Minibinder edits against a type VI secretion system-associated lipoprotein

The target was a bacterial type VI secretion system-associated lipoprotein.

Target sequence: MDKIINIKHKNTLNIKYFVFFIIFCLTGCSYFRKDNINFSIKADKNLNLNIHNKPSPLVISIYQLSSDEDFRKASLDTLCHDPDIFEEDILSKKEIELRPRQILKIQEPLLPETKYIGIVAEFRNPNKNGWKEIIDFDDITPSKVKIDVEKSRMKIKIN

Starting binder sequence: MRKLSYQFFNNYREYIPLEFLLESRRAYYRGGVEPLFRVLMEYYDEEEYRAVVERIIEDVLEAQ

Structure prediction before any mutation:
Amino acid sequence: MDKIINIKHKNTLNIKYFVFFIIFCLTGCSYFRKDNINFSIKADKNLNLNIHNKPSPLVISIYQLSSDEDFRKASLDTLCHDPDIFEEDILSKKEIELRPRQILKIQEPLLPETKYIGIVAEFRNPNKNGWKEIIDFDDITPSKVKIDVEKSRMKIKIN
Amino acid sequence: MRKLSYQFFNNYREYIPLEFLLESRRAYYRGGVEPLFRVLMEYYDEEEYRAVVERIIEDVLEAQ
Repeated sequence: MDKIINIKHKNTLNIKYFVFFIIFCLTGCSYFRKDNINFSIKADKNLNLNIHNKPSPLVISIYQLSSDEDFRKASLDTLCHDPDIFEEDILSKKEIELRPRQILKIQEPLLPETKYIGIVAEFRNPNKNGWKEIIDFDDITPSKVKIDVEKSRMKIKIN
Repeated sequence: MRKLSYQFFNNYREYIPLEFLLESRRAYYRGGVEPLFRVLMEYYDEEEYRAVVERIIEDVLEAQ
């Protein structure tokens, strides 16, 4: 009885460390998961005219979303007011500054739960359309998003 | 009384860095004028921003 119990305890310790090693290795596999989205954002020379009719910098926010319903309804004021960390549908938010004539290339990791990309431009005088855009992943899974940013609107092209 | 719009903060965009703009706006929308002024006072210590901070404070107080 004593010899069997002692042998079992030694084997249990080795098995326990082996299991922890396997769990650690399985956790490491997540580093292979990677989809990225590449954004190419090009600003017009007359970007976002200020009160003096001079081109000015533009704040652009790129959202990864699990649902598009509230985002589609939201006004620019609503989107700017709400804390992004506490919104149910917002998985991530990246805020950038775009300057007149600038070309930005941005790579973002695609989160697994992402179903939509939302893009918001905080124009001083937004056109009725083109200040907010939504890309639905269920129709197309984009790897590259081209954004041409005009005076008061965005135009989006997907690969 | 009435909340400041994103346009109020964007009026200062050309005079302040993006981080300053976003910190100020977030503080205001999460906690109102008092947290906004705490953020502004951190930037007030920097000579470069002193004049614009004073202007923002005046404009906020006038809008209340």

All structures and binding outcomes here were predicted by computation, and none was measured in an assay.

Candidate 1. The edit p.Leu18Ser put a small polar residue in helix 2 of the starting binder, which had no reliable pose on the target and so no assignable contacts. After the edit, the binder was predicted to bind more loosely. Its placement remained uncertain, so contacts could not explain the decline, and Leu18 was kept.

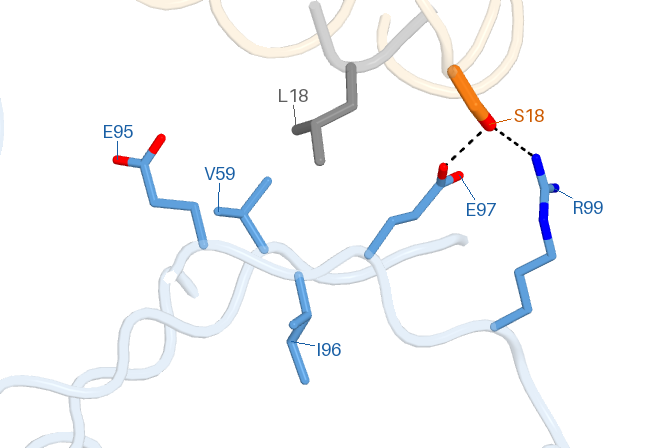
The p.Leu18Ser edit near target Val59, Glu95, Ile96 and Glu97, with the old side chain gray, the new one orange and target residues blue. Each close-up shows one of several predicted models, with close polar atoms joined by dashes; the discussion ignores those that don't recur across predictions.

Candidate 2. The edit p.Glu14Asp shortened an acidic binder loop residue that had no established partner. Following this change, predicted binding to the target was reduced. Again no dependable pose emerged. Since the charge was preserved, side-chain reach or loop geometry may have mattered. The starting design was retained.

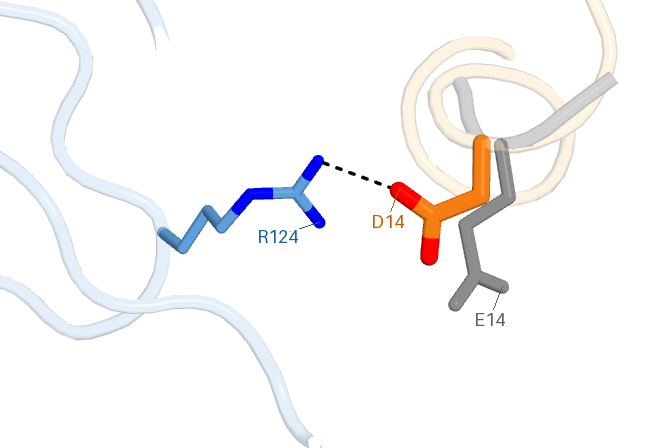
The p.Glu14Asp edit near target Arg124, with the old binder laid onto the new pose.

Candidate 3. The pair p.Leu22Lys + p.Tyr29Thr replaced two largely hydrophobic side chains in binder helix 2, neither with known contacts. The variant's engagement with the target was predicted to fade. It could not be placed reliably either, and the effects of the two edits could not be separated. Neither was carried forward.

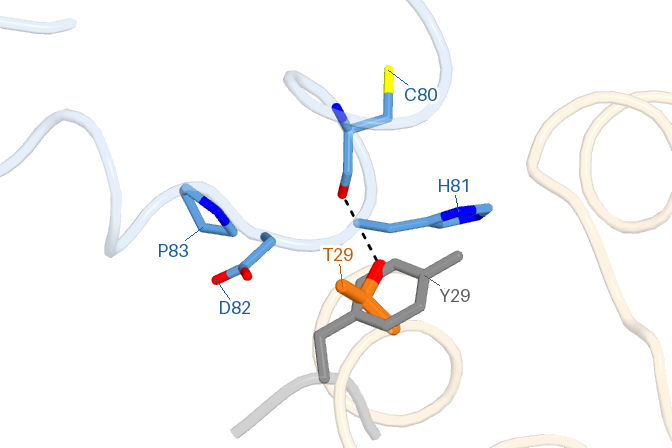
The p.Tyr29Thr edit near target Cys80, His81, Asp82 and Pro83.

Candidate 4. The p.Ser5Asp variant added a negative charge in the loop before binder helix 1, where the serine had no assignable contacts. It was predicted to be a stronger binder than the starting design and became the best design so far. A defined pose now appeared, with binder Asp5 close to target Asp77. Like charges repel, so that contact did not explain the gain. Aspartate can stabilize the start of a helix, but so can serine, which left the cause open.

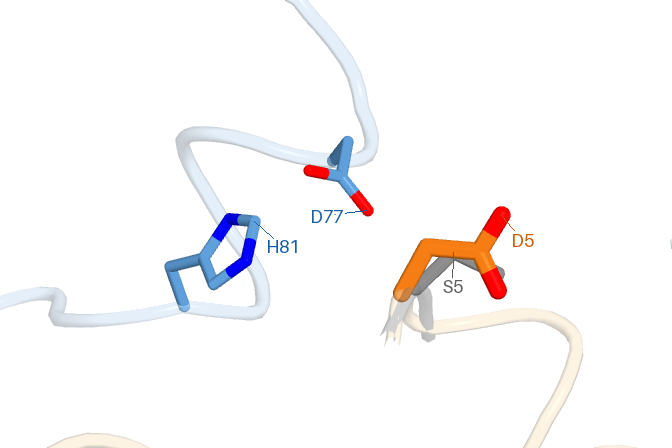
The p.Ser5Asp edit near target Asp77 and His81.

Candidate 5. The pair p.Leu4Gln + p.Tyr29Asn changed two binder residues beside target His81: the loop leucine grazed it and the tyrosine rested against it. In the prediction, the variant engaged the target far less strongly than the best design so far did. It lost its defined pose and was dropped. Removing an aromatic ring from against the histidine was a plausible cause, although neither edit was tested alone.

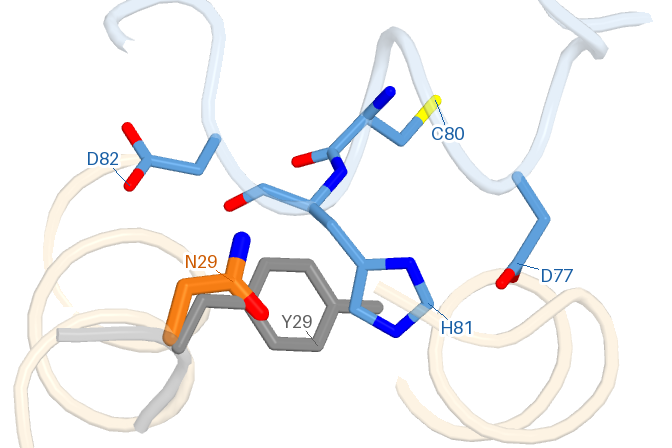
The p.Tyr29Asn edit near target Asp77, Cys80 and His81, with the variant laid onto the earlier design's pose.

Candidate 6. The edit p.Arg13Glu reversed the charge of a binder helix 1 residue that lay against target Pro57 and Val59. When it was introduced into the best design so far, predicted binding declined sharply. No reliable pose remained, and the edit was discarded. Arginine's long hydrocarbon stem had probably covered this nonpolar patch, whereas glutamate would bring a charge closer to it.

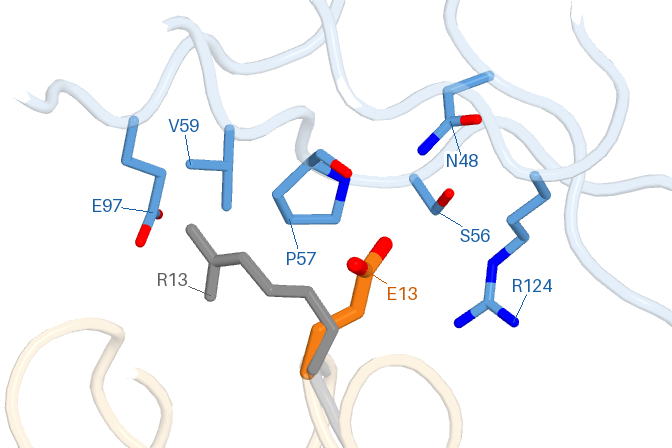
The p.Arg13Glu edit near target Pro57, Val59 and Glu97, with the variant overlaid on the earlier pose.

Candidate 7. The edit p.Glu14Thr replaced a binder glutamate that formed a salt bridge with target Arg124, hydrogen-bonded to target Asn50, and lay against both that asparagine and target Ser56. After the edit, the binder was expected to bind much more loosely. Its position became uncertain, and Glu14 stayed. The short, branched threonine probably could not reach the same partners, consistent with the earlier decline on shortening to aspartate.

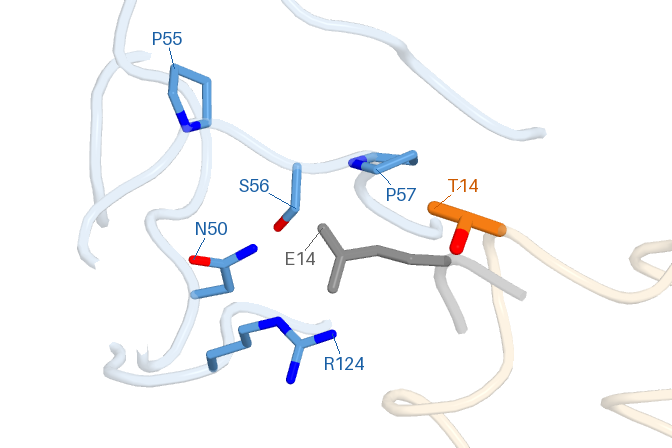
The p.Glu14Thr edit near target Asn50, Ser56 and Arg124.

Candidate 8. The edit p.Arg25Ser removed an arginine in binder helix 2 that touched target Cys80 and formed a salt bridge with target Glu122. Following the edit, computed binding was greatly reduced. The variant had no settled pose and was set aside. Serine has neither the length nor the charge to pair with that glutamate, which likely accounted for the loss.

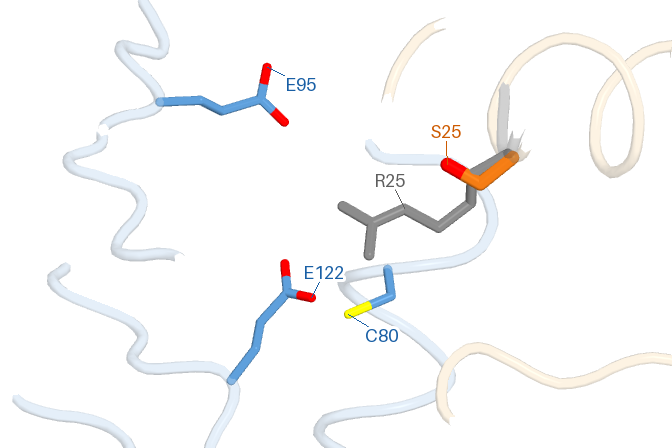
The p.Arg25Ser edit near target Cys80, Glu95 and Glu122, with the variant overlaid on the earlier pose.

Candidate 9. The pair p.Leu18Gly + p.Leu21Val trimmed two leucines in binder helix 2. Leu18 sat on target strand residues Val59, Ile96 and Glu97, while Leu21 only brushed that valine. The variant's engagement was predicted to fade markedly, and it could no longer be placed with confidence. Glycine would leave the strand surface uncovered and tends to destabilize helices, but the valine may also have contributed. Both leucines were kept.

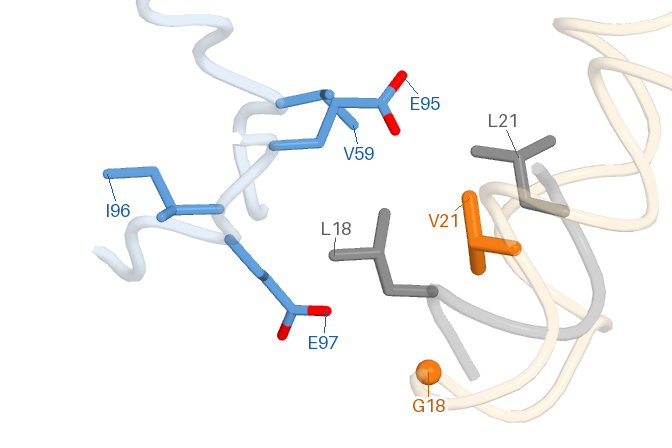
The p.Leu18Gly + p.Leu21Val edits near target Val59, Glu95, Ile96 and Glu97, with the variant overlaid on the earlier pose.

Candidate 10. The p.Arg13Leu variant was built from the best design so far, replacing the binder arginine that lay on target Pro57 and Val59. It was predicted to be much the stronger binder and was carried forward. Leu13 nestled against target Pro57, Leu58 and Glu97, and the wider interface shifted. Binder Asn10 and Asn11 gained hydrogen bonds to target Glu122 and Arg124, respectively, and binder Leu18 added contact with target Glu95. Binder Tyr6 lost its packing and backbone hydrogen bond with target Asp77, and binder Asn10 lost its backbone hydrogen bond with target Arg124. A compact nonpolar side chain probably fitted the patch without the cost of burying a charge, letting helix 1 settle differently.

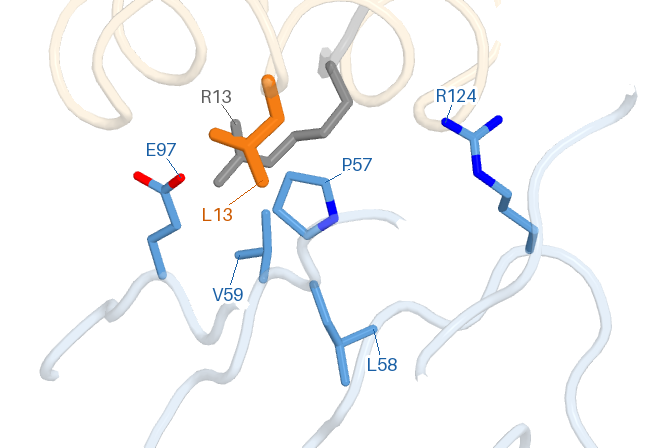
The p.Arg13Leu edit near target Pro57, Leu58, Val59 and Glu97.

Candidate 11. The edit p.Phe20Met changed a residue in binder helix 2 that made no consistent contact with the target. The modelled variant engaged the target far less strongly than the best design so far did. It lacked a dependable pose and was dropped. Interface contacts did not explain this, but the phenylalanine may have supported the binder's own fold in a way that flexible methionine could not.

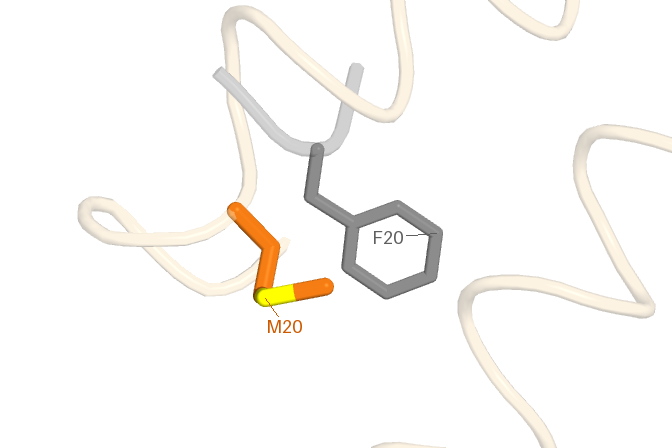
The p.Phe20Met edit, with no target residue close enough to be drawn.

Candidate 12. The edit p.Asn10Tyr enlarged the binder helix 1 residue that hydrogen-bonded to target Glu122. When it was introduced, predicted binding declined steeply, so Asn10 was retained. Yet the tyrosine pressed against target Val59, Glu122 and Arg124, hydrogen-bonded to the backbone of the first two, and also bonded to the glutamate's side chain. These richer contacts did not explain the result. The bulky ring may have disturbed the fit elsewhere.

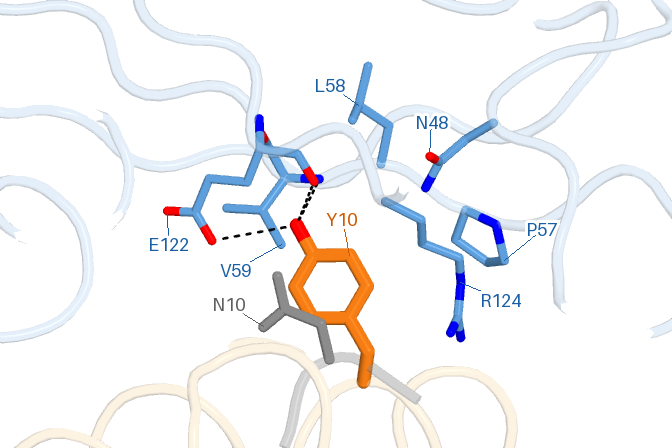
The p.Asn10Tyr edit near target Val59, Glu122 and Arg124.

Candidate 13. The edit p.Arg26Glu reversed the charge of a binder helix 2 residue that formed a salt bridge with target Glu95. After the edit, the binder was predicted to bind about as before. Glu26 lost the bridge and only grazed target Pro83. The bridge therefore seemed to contribute little, as is common for charge pairs exposed to water. The edit was not adopted.

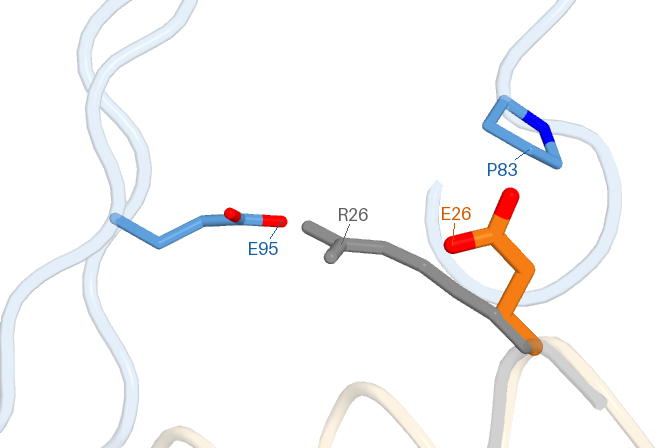
The p.Arg26Glu edit near target Pro83 and Glu95.

Candidate 14. The edit p.Leu18Lys placed a charge where the binder leucine covered target Val59, Glu95, Ile96 and Glu97. Following the edit, predicted binding was severely reduced. No clear pose survived, and Leu18 stayed. Despite its glutamates, this surface apparently favored nonpolar packing over a complementary charge, in keeping with the serine and glycine variants.

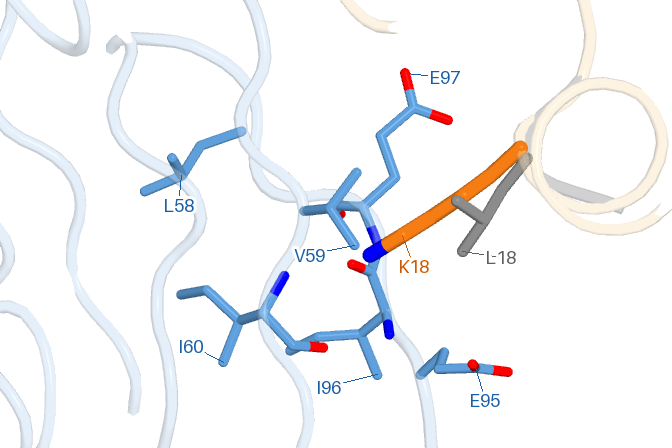
The p.Leu18Lys edit near target Val59, Glu95, Ile96 and Glu97, with the variant overlaid on the earlier pose.

Candidate 15. The pair p.Leu13Phe + p.Tyr29Met changed binder Leu13, which contacted target Pro57, Leu58 and Glu97, and binder Tyr29, which lay against target His81 and hydrogen-bonded to it. The variant's engagement was expected to fade substantially. Its placement was unreliable, and both edits were discarded. Phenylalanine may have been too bulky, and methionine could not replace the tyrosine's ring or hydroxyl, but the share of each was unknown.

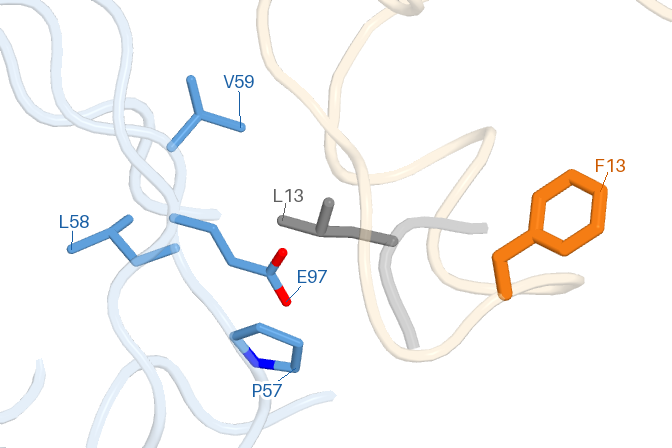
The p.Leu13Phe edit near target Pro57, Leu58, Val59 and Glu97, with the variant overlaid on the earlier pose.

Candidate 16. The p.Leu13Pro variant changed only the binder leucine that met target Pro57, Leu58 and Glu97. It was predicted to be a far weaker binder than the best design so far. It had no defined pose and was dropped. Although nonpolar, proline lacks a backbone amide hydrogen, and it probably distorted helix 1 while also giving up the leucine's reach.

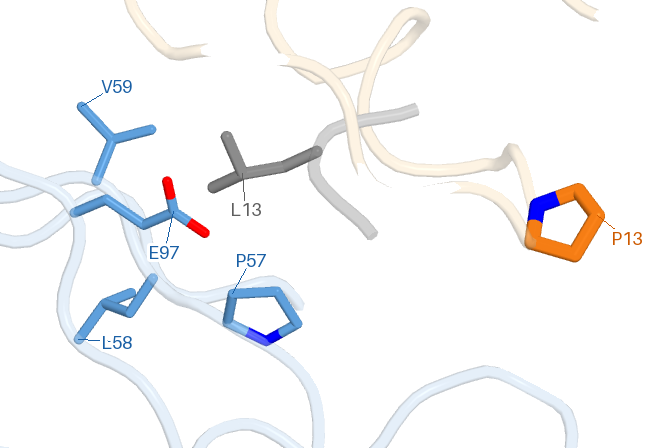
The p.Leu13Pro edit near target Pro57, Leu58, Val59 and Glu97, with the variant overlaid on the earlier pose.

Candidate 17. The edit p.Glu14Gln neutralized the binder loop glutamate, which by now rested on target Pro57 and no longer bridged to target Arg124. The variant was computed to engage the target about as strongly as the best design so far did. Gln14 kept the proline contact. Alongside the aspartate and threonine results, this suggested that length mattered more than charge, although those were tried in earlier designs. Glu14 was retained.

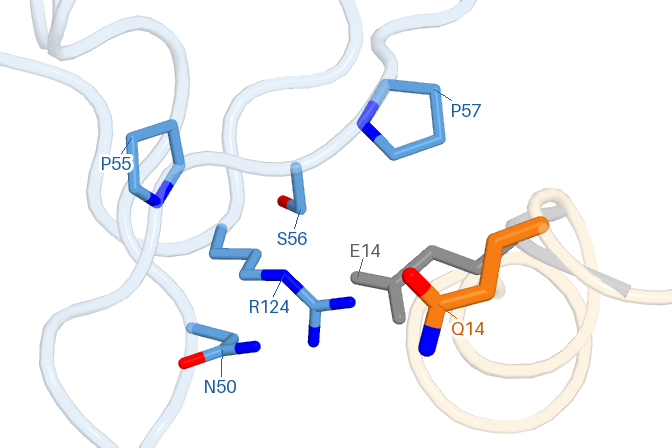
The p.Glu14Gln edit near target Asn50, Pro57 and Arg124.

Candidate 18. The pair p.Asp5Ser + p.Val53Ile restored the binder's original serine where Asp5 lightly touched target His81, and enlarged a valine in binder helix 4 that had no lasting target contact. When both were introduced, predicted binding improved, and the variant became the best design so far. Ser5 still only brushed the histidine, and Ile53 made no regular contact. Elsewhere, binder Arg26 and Arg30 gained packing against target Pro83. The effect was probably indirect, perhaps through the binder's internal packing, and could not be assigned to either edit.

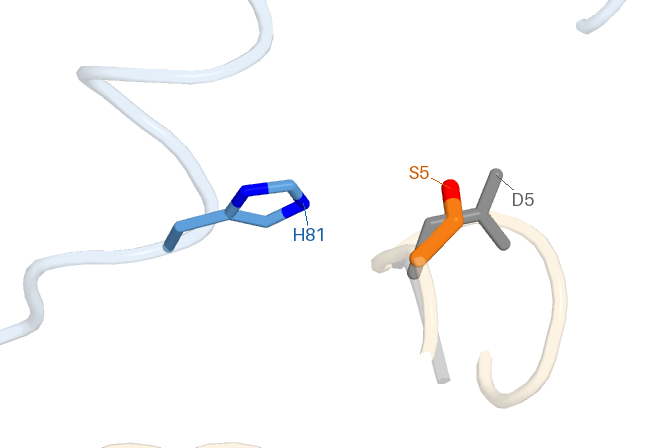
The p.Asp5Ser edit near target His81.

Candidate 18 was the best design overall. Because position 5 had returned to serine, it differed from the start only by p.Arg13Leu + p.Val53Ile. It had a confidently modelled interface and was predicted to bind far better than the starting design.

Final binder sequence: MRKLSYQFFNNYLEYIPLEFLLESRRAYYRGGVEPLFRVLMEYYDEEEYRAVIERIIEDVLEAQ

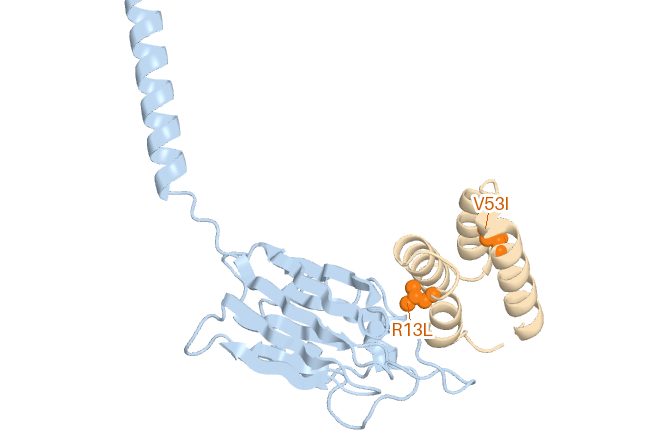
The whole final complex, with the target pale blue, the binder pale orange and the side chains that differ from the start as orange spheres.

The predictions favored a binder with leucines at positions 13 and 18, the first against target Pro57 and Glu97 and the second across target Val59 and Glu95 to Glu97. Around them, they favored compact hydrogen-bonding Asn10 and long, positive Arg25, both facing target Glu122. Binder position 14, beside target Pro57, accepted glutamate or glutamine. Tyrosine at binder position 29 appeared to suit target His81 and Pro83, though it was only ever changed together with another residue.

Other contacts in the final model were never tested individually. Binder Tyr6 lay against target Leu76, Asp77, Cys80 and His81, and binder Asn11 hydrogen-bonded to target Arg124. Binder Leu22 touched target Glu95, and binder Arg30 formed a salt bridge with target Asp84. The bridge from binder Arg26 to target Glu95 seemed dispensable when tested.

In the binder, the predictions disfavored polar or charged residues at position 18, glutamate or proline at 13, shorter side chains at 14 and 25, and a bulky ring at 10. They also favored keeping Phe20, even though it made no consistent contact with the target.